Student: The site on this S-adenosylmethionine decarboxylase mixes aromatic and aliphatic side chains with a glutamate, a glutamine and several lysines. How does a nanobody cover the greasy parts while satisfying the polar groups between them?

The target sequence is: MVIHETNQISNGVKKIYGKELILDLFECDPKIIRSKKKILEYSNKICNLIKMKKYGKPICERFGFGKDLTAGFSLVQLIESSLVSGHFSELWNQAFIDIFSCKLFDEKMATNFTKKFFKAKKIKNRVLIR

The starting nanobody is: QLQLVESGGGLVQAGGSLRLSCTASGSVVSMGWFRQGPGKEREFVASIYWKSGSTYYADSVKGRFTISRDNAKNTLYLQMNSLKSEDTAVYYCAASEEYTPGGLFDHWGKGTRVTVSS

Predicted structure:
């Protein structure tokens, strides 16, 4: 296992531990948000875009059934020192995506790519410093 | 505060049709219909995004119910066809003034009763 230093720590003085980008997508294309293949494609492309090395295969499984208002796929992709996760709601064609990293990444680029990939008509983003 | 006024409920024979209406007193991002049958929890029926017109339906009503809106009248409709006894419920109009996760709605009407007899 390779341990990578984050550029967020300098001379033993911690500036920030990491950042979390929280993405809420609305009015997504149902053909994309309900497709395991497309969600896995997103996982690969977003990791490449933010220049994060994937660790292992992603987990992508469908949960919920019947009247479950939260039914849809859940995604977890480990990346070195971090992860990408999400849940893709079928009923509302919404997506809830979290990107946490100890390394710097371009949140605006990630937000714009994600919106375009799922063809969402609206995206809300939040950035949390940790 | 946004107000929602439903109308159109009543008694109908199985296989019949009803049209529900709901007028909103102000601007909305989304509106929808929920229902609560006897001894059951409130359940989602259908929703619409006001600007785009995109619609969503619970599986139990797909092909039988149609949600629509009239922008000029600020009015939501639910056309219910091929009604079944299982559709008996109080139907609630709901609205949100902003995009919300999971179809959460901040504003609710008082409901209109639909009874489907055999």
């Amino acid at each position: 296992m390779v341990i990578h230093e984050t550029n967020q720590i300098s001379n033993g003085v911690k500036k920030i531990y990491g950042k979390e980008l929280i993405l809420d997508l609305f009015e997504c294309d149902p053909k994309i948000i309900r497709s395991k293949k497309k969600i896995l494609e997103y996982s690969n492309k977003i990791c490449n875009l933010i220049k994060m090395k994937k660790y292992g295969k992603p987990i992508c499984e469908r949960f919920g059934f019947g009247k479950d208002l939260t039914a849809g796929f859940s995604l977890v992709q480990l990346i070195e020192s971090s992860l990408v996760s999400g849940h893709f709601s079928e009923l509302w064609n919404q997506a809830f995506i979290d990107i946490f990293s100890c390394k710097l990444f371009d949140e605006k680029m990630a937000t714009n790519f994600t919106k375009k990939f799922f063809k969402a008509k609206k995206i809300k983003n939040r950035v949390l410093i940790r | 505060q946004l107000q929602l006024v439903e109308s159109g409920g009543g008694l109908v024979q199985a296989g019949g049709s009803l049209r529900l209406s709901c007028t909103a007193s102000g601007s909305v991002v989304s509106m929808g219909w929920f229902r609560q049958g006897p001894g059951k929890e409130r359940e989602f029926v259908a929703s619409i995004y006001w600007k785009s017109g995109s619609t969503y339906y619970a599986d139990s009503v797909k092909g039988r119910f149609t949600i629509s809106r009239d922008n000029a009248k600020n009015t939501l409709y639910l056309q219910m066809n091929s009604l079944k006894s299982e559709d008996t419920a109080v139907y609630y109009c709901a609205a949100s003034e902003e995009y919300t996760p999971g179809g959460l709605f901040d504003h609710w009407g008082k409901g209109t009763r639909v009874t489907v007899s055999s």

Tutor: It begins with contacts of both kinds. Binder F44 rests on target L91 and W92, binder Y56 on target W92 and N93, and binder P101 on target F96. Binder S52, S54 and Y99 hydrogen-bond to target E27, while binder Y49 and the backbone at T100 and G102 bond to target Q94. Numbering runs sequentially along each chain and follows no antibody scheme. All structures and outcomes here are computed predictions, without experimental support.

Student: What happens with Y99R and G102A together in the binder?

Tutor: The variant ranks far worse than the start and has no reliable pose. Y99 had lain against target F26, E27 and K122, bonding to E27 and, through its backbone, to K124. Arginine may be a poor substitute beside those lysines, but the methyl group added at 102 could also be responsible.

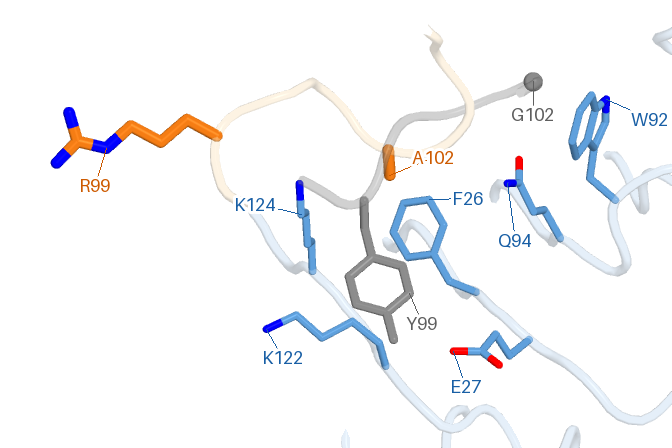
Y99R and G102A are laid onto the earlier pose near target F26, E27 and Q94, with old side chains gray, new ones orange and target residues blue. Each close-up shows one of several predicted models, with close polar atoms joined by dashes; some don't hold up in repeat predictions, and the text doesn't count them.

Student: How about G102L with F105I?

Tutor: Predicted affinity decreases. L102 keeps the backbone hydrogen bond to target Q94 but adds no packing, and I105 loses the faint contact that F105 had with target W92. Either change could account for the decline.

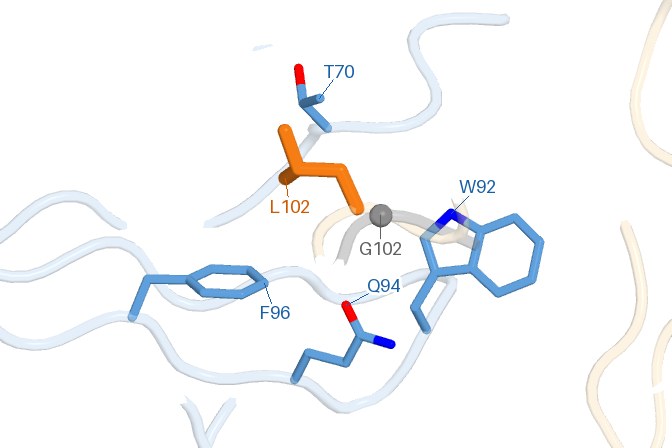
G102L is shown with target T70, W92, Q94 and F96.

Student: And G103Y with F105R?

Tutor: The calculation strongly disfavors the pair. Both original residues only graze target W92, and the variant cannot be placed with confidence. Such marginal contacts hardly explain the result, so a disturbed binder loop is one possibility.

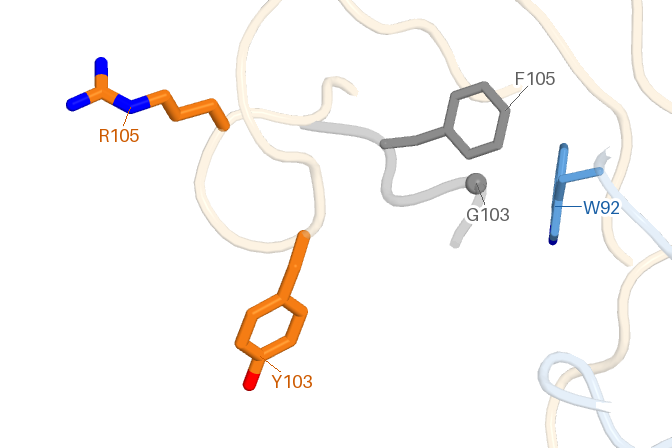
G103Y and F105R are laid onto the earlier pose beside target W92.

Student: What does G102D do alone?

Tutor: It ranks worse. The aspartate retains the backbone bond to target Q94, adds a hydrogen bond to S89 and sits against L91 and W92. Perhaps stripping water from a carboxylate beside hydrophobic residues costs more than these contacts return.

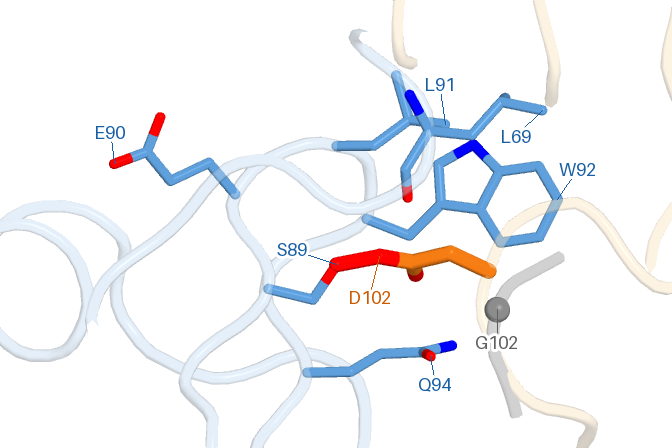
G102D appears among target S89, L91, W92 and Q94.

Student: Suppose the changes are Y99N and G103P.

Tutor: They are predicted to be very harmful, and no dependable pose emerges. Asparagine is probably too small to replace the tyrosine ring across target F26, E27 and K122. Proline also restricts a backbone that glycine left flexible, so the cause stays unresolved.

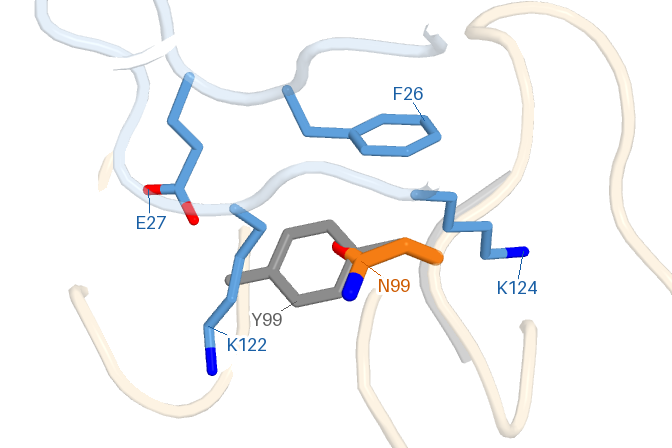
Y99N is shown with target F26, E27, K122 and K124.

Student: How does P101L fare?

Tutor: It is disfavored. Proline touches target F96, whereas leucine reaches D24 and F26 as well. The wider contact brings no net benefit, which suggests that proline's rigid ring helps shape the loop or simply fits better.

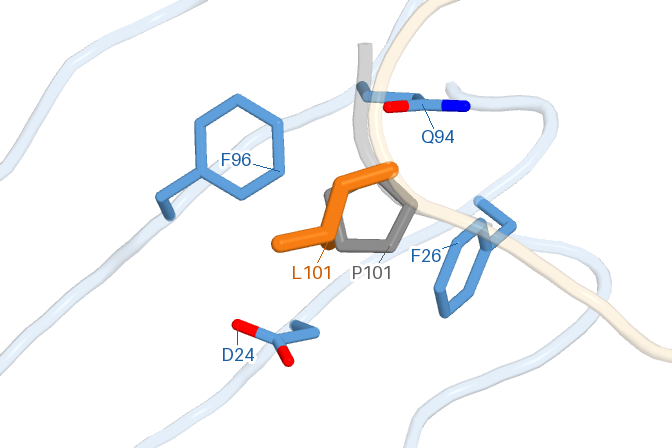
P101L is drawn beside target D24, F26, Q94 and F96.

Student: What about S54K combined with P101F?

Tutor: That ranks far worse, leaving the binding pose uncertain. The changes replace both a serine bonded to target E27 and the proline on target F96. Lysine could in principle pair with the glutamate, but nothing here shows that it does, and neither change can be blamed separately.

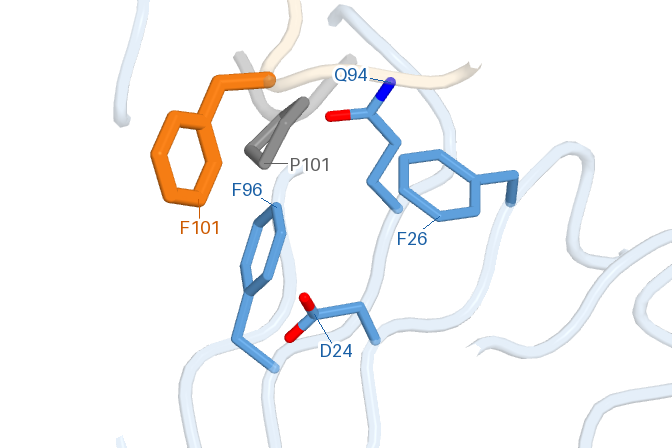
P101F is shown with target D24, F26, Q94 and F96.

Student: And G102F by itself?

Tutor: It is predicted to be harmless, ranking about level with the start. F102 keeps the backbone bond to target Q94 and leans on target T70, while binder E98 gains a salt bridge to target K124. A ring can evidently fit here, but it offers no clear advantage and is not carried forward.

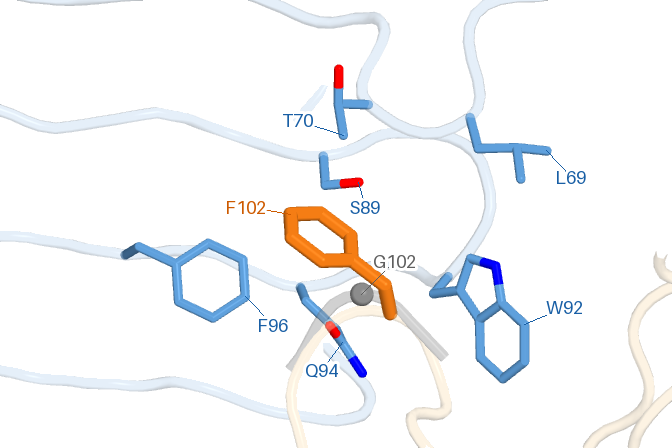
G102F appears with target L69, T70, W92 and Q94.

Student: What does G102T give?

Tutor: Predicted affinity decreases sharply. Where glycine bonded through its backbone to target Q94, there is now no trustworthy pose to inspect. Size alone cannot explain this, since phenylalanine is tolerated. Threonine branches close to the backbone, which may strain this loop.

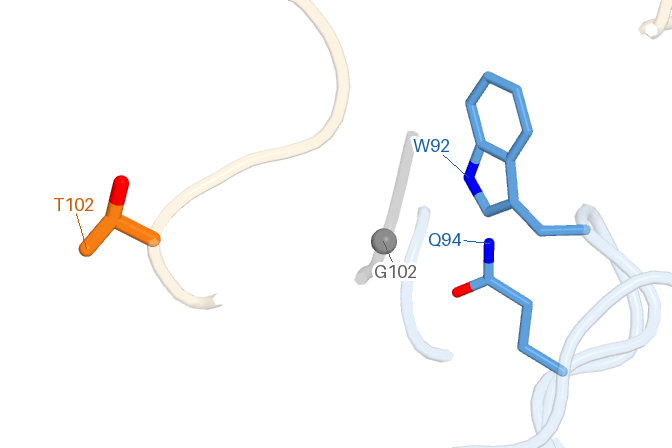
G102T is laid onto the earlier pose near target W92 and Q94.

Student: And G102K?

Tutor: This also ranks far worse. The model cannot settle on a pose, so the fate of the bond to target Q94 is unknown. Together with the aspartate result, it suggests that charge of either sign is unwelcome at 102.

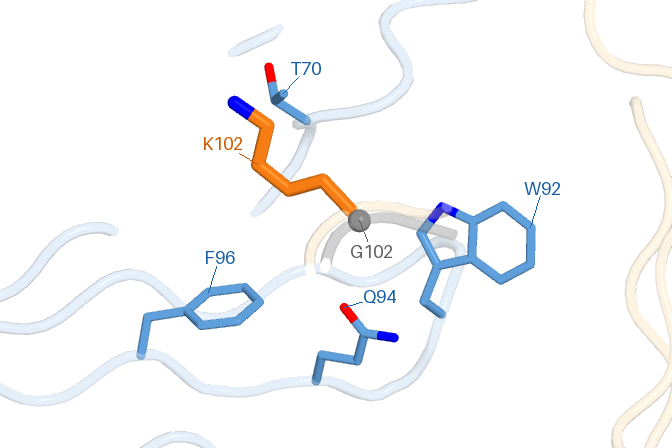
G102K is shown with target T70, W92, Q94 and F96.

Student: How do S54N and T100R fare together?

Tutor: They rank better, and this variant becomes the best design so far. N54 hydrogen-bonds to target E27 as serine did, and R100 preserves the backbone bond to target Q94. The arginine also lies near target K124, normally an unfavorable meeting of like charges. The contacts don't explain the gain, and neither change can take sole credit.

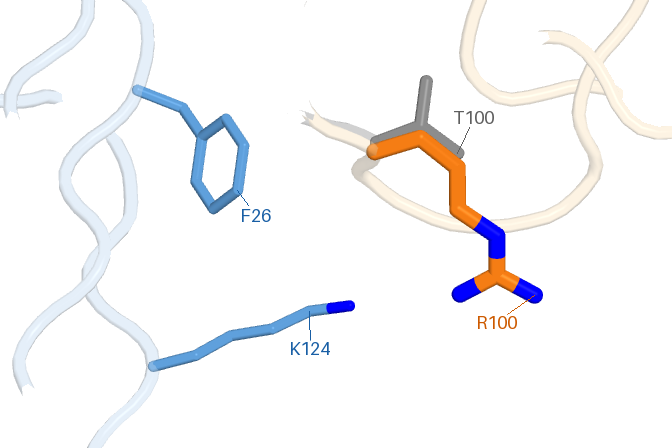
T100R is drawn beside target F26 and K124.

Student: Building on that design, what about S52H with G102F?

Tutor: The pair is predicted to be harmful. H52 still touches target K121 but loses serine's hydrogen bond to E27. F102 keeps its backbone bond and spreads over target L69, T70, S89, L91 and W92. Binder F105 settles against W92, and binder R100 is no longer near target K124. Since G102F was harmless in the starting design, the lost E27 bond is the likelier cause, though it is not isolated.

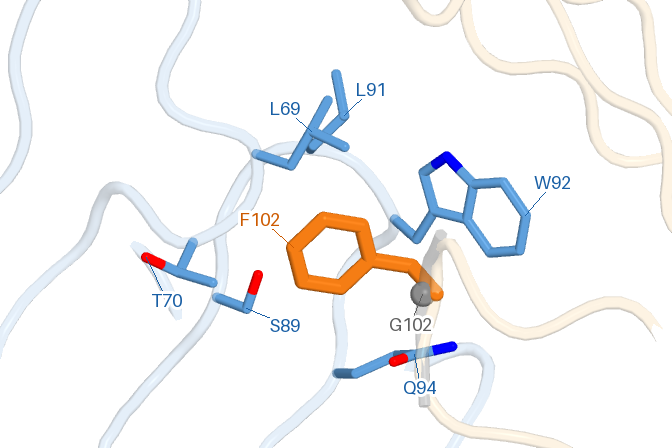
G102F appears among target L69, T70, S89, L91, W92 and Q94.

Student: What follows from Y49N and Y56R?

Tutor: The ranking is essentially unchanged, so neither is kept. N49 stays against target E27 but lacks tyrosine's bond to Q94. R56 contacts target L91 and W92 in place of W92 and N93, and bonds to the L91 backbone. Binder N54 loses its E27 bond, while R100 again leaves the vicinity of target K124. Gains and losses may cancel.

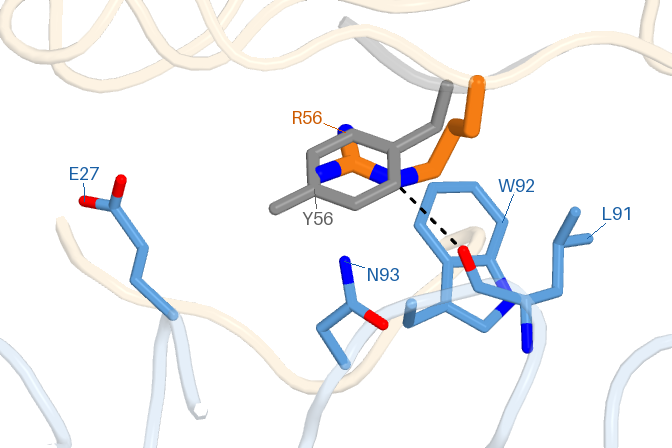
Y56R is shown with target E27, L91, W92 and N93.

Student: And Y56Q alone?

Tutor: Predicted affinity increases, and Y56Q joins S54N and T100R in the best design so far. Tyrosine lay against target W92 and N93, whereas glutamine rests on L91. A slimmer, flexible polar side chain may suit this target loop better than a rigid ring does.

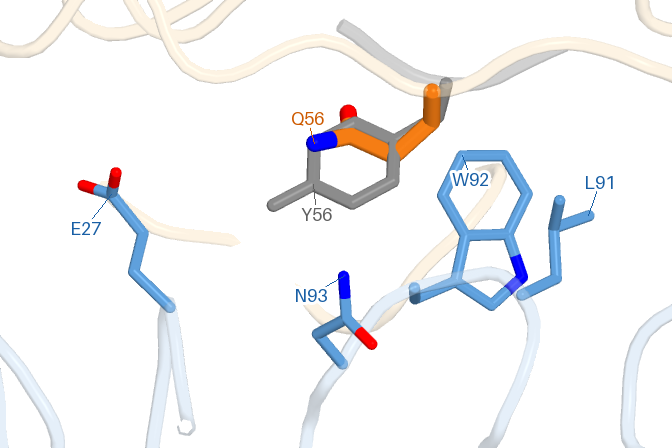
Y56Q is drawn near target E27, L91, W92 and N93.

Student: From there, what do Y49H and G102R do?

Tutor: They are strongly disfavored. H49 keeps contact with target E27 but loses the hydrogen bond to Q94. R102 retains its backbone bond to Q94 and lies along target T70 and W92. Both the missing bond and another charge at 102 are plausible causes.

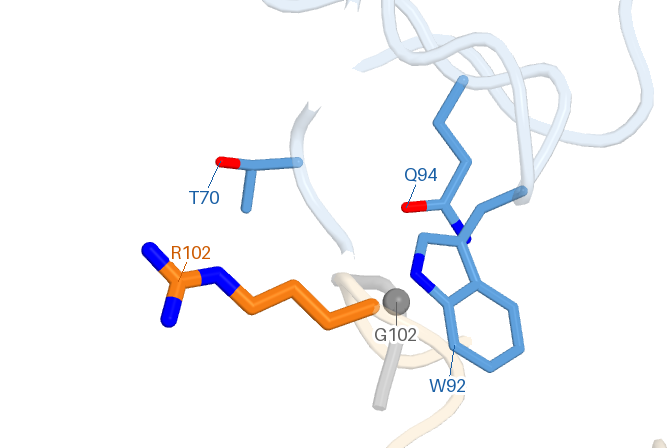
G102R appears beside target T70, W92 and Q94.

Student: How about V28T with G103M?

Tutor: Predicted affinity stays about the same, and the changes are not retained. Binder position 28 makes no lasting target contact with either residue. Methionine at 103 turns a glancing touch on target W92 into packing, without evident benefit.

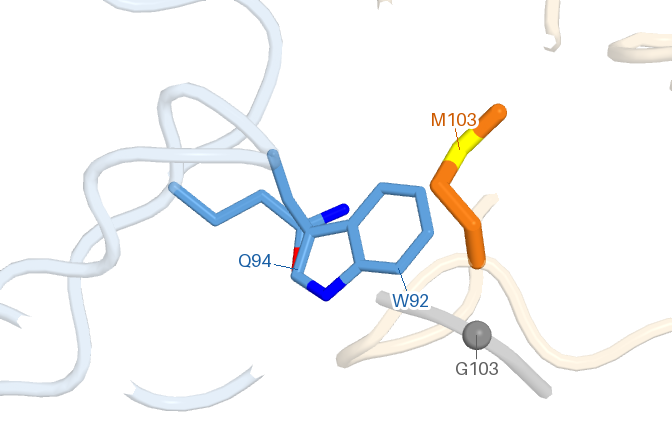
G103M is shown with target W92 and Q94.

Student: What happens with Q56Y and P101F?

Tutor: The variant ranks far worse. The restored tyrosine contacts target W92 instead of L91, and F101 sits on target F96 as proline did. This undoes a favored change and removes a proline that may brace the loop, so both could contribute.

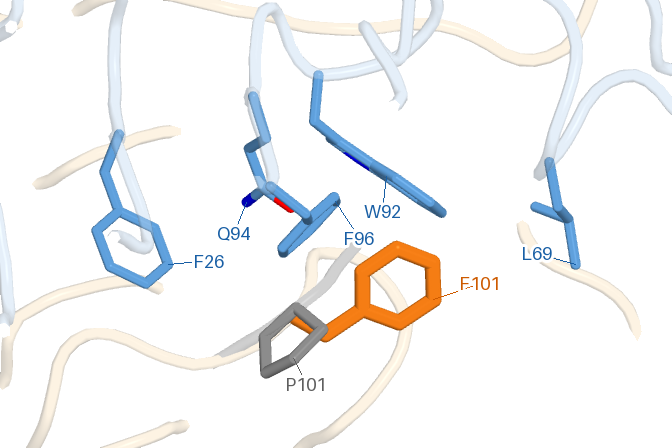
P101F is drawn among target F26, L69, W92, Q94 and F96.

Student: And Y49S?

Tutor: It is predicted to be very harmful. Tyrosine rested on target E27 and hydrogen-bonded to Q94, while serine scarcely reaches E27 and makes no such bond. Binder N54 loses its bond to E27 too. Serine still has a hydroxyl, so the ring's reach and bulk probably matter.

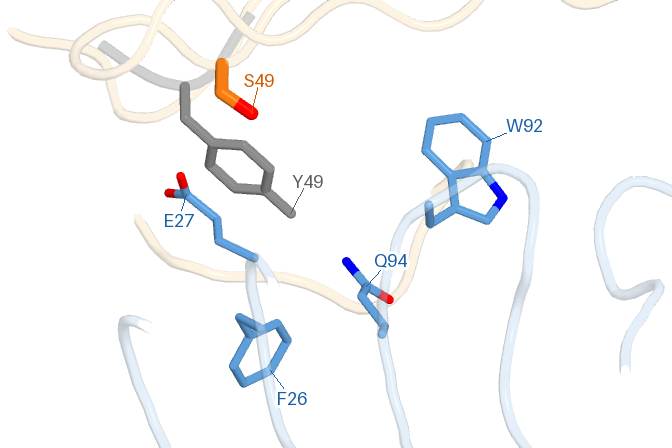
Y49S appears with target F26, E27, W92 and Q94.

Student: Which design comes out best overall?

Tutor: The one carrying S54N, Y56Q and T100R. It ranks far better than the start, and its predicted interface is confident, including a salt bridge from binder E98 to target K124.

Its sequence is: QLQLVESGGGLVQAGGSLRLSCTASGSVVSMGWFRQGPGKEREFVASIYWKSGNTQYADSVKGRFTISRDNAKNTLYLQMNSLKSEDTAVYYCAASEEYRPGGLFDHWGKGTRVTVSS

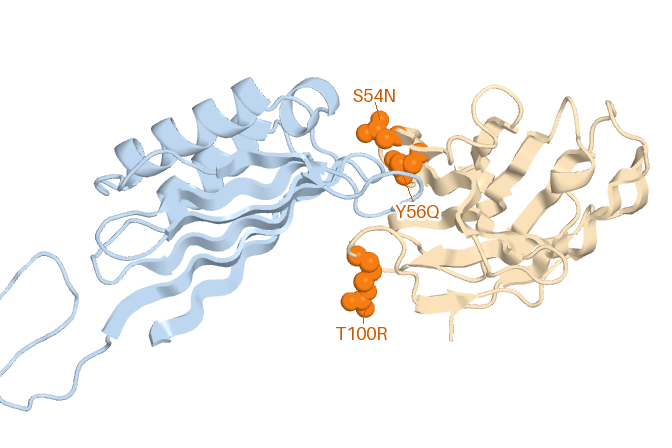
The whole final complex shows the target in pale blue and the binder in pale orange, with the S54N, Y56Q and T100R side chains as orange spheres.

Student: So what does this target want from a binder?

Tutor: The predictions favor hydrogen bonds to target E27 and Q94, surrounded by well-fitted packing. Binder S52, N54 and Y99 supply neutral donors to E27, while Y49 and the backbone at 100 and 102 engage Q94. Tyrosine is favored at 49, although asparagine is tolerated alongside Y56R. Tyrosine also appears to suit 99, where it covers target F26 and K122, but that evidence comes only from paired changes.

On the hydrophobic side, the favored arrangement has binder F44 on target L91 and W92, glutamine at binder 56 against L91, and proline at binder 101 against target F96. Arginine at 100 is favored together with asparagine at 54, and glycine remains the choice at 102, where phenylalanine alone merely matches it.

The calculations argue against charge or threonine at 102, larger hydrophobic residues at 101 and serine at 49. They also give little reward for extra contact as such, since several variants touch more of the target and rank no better.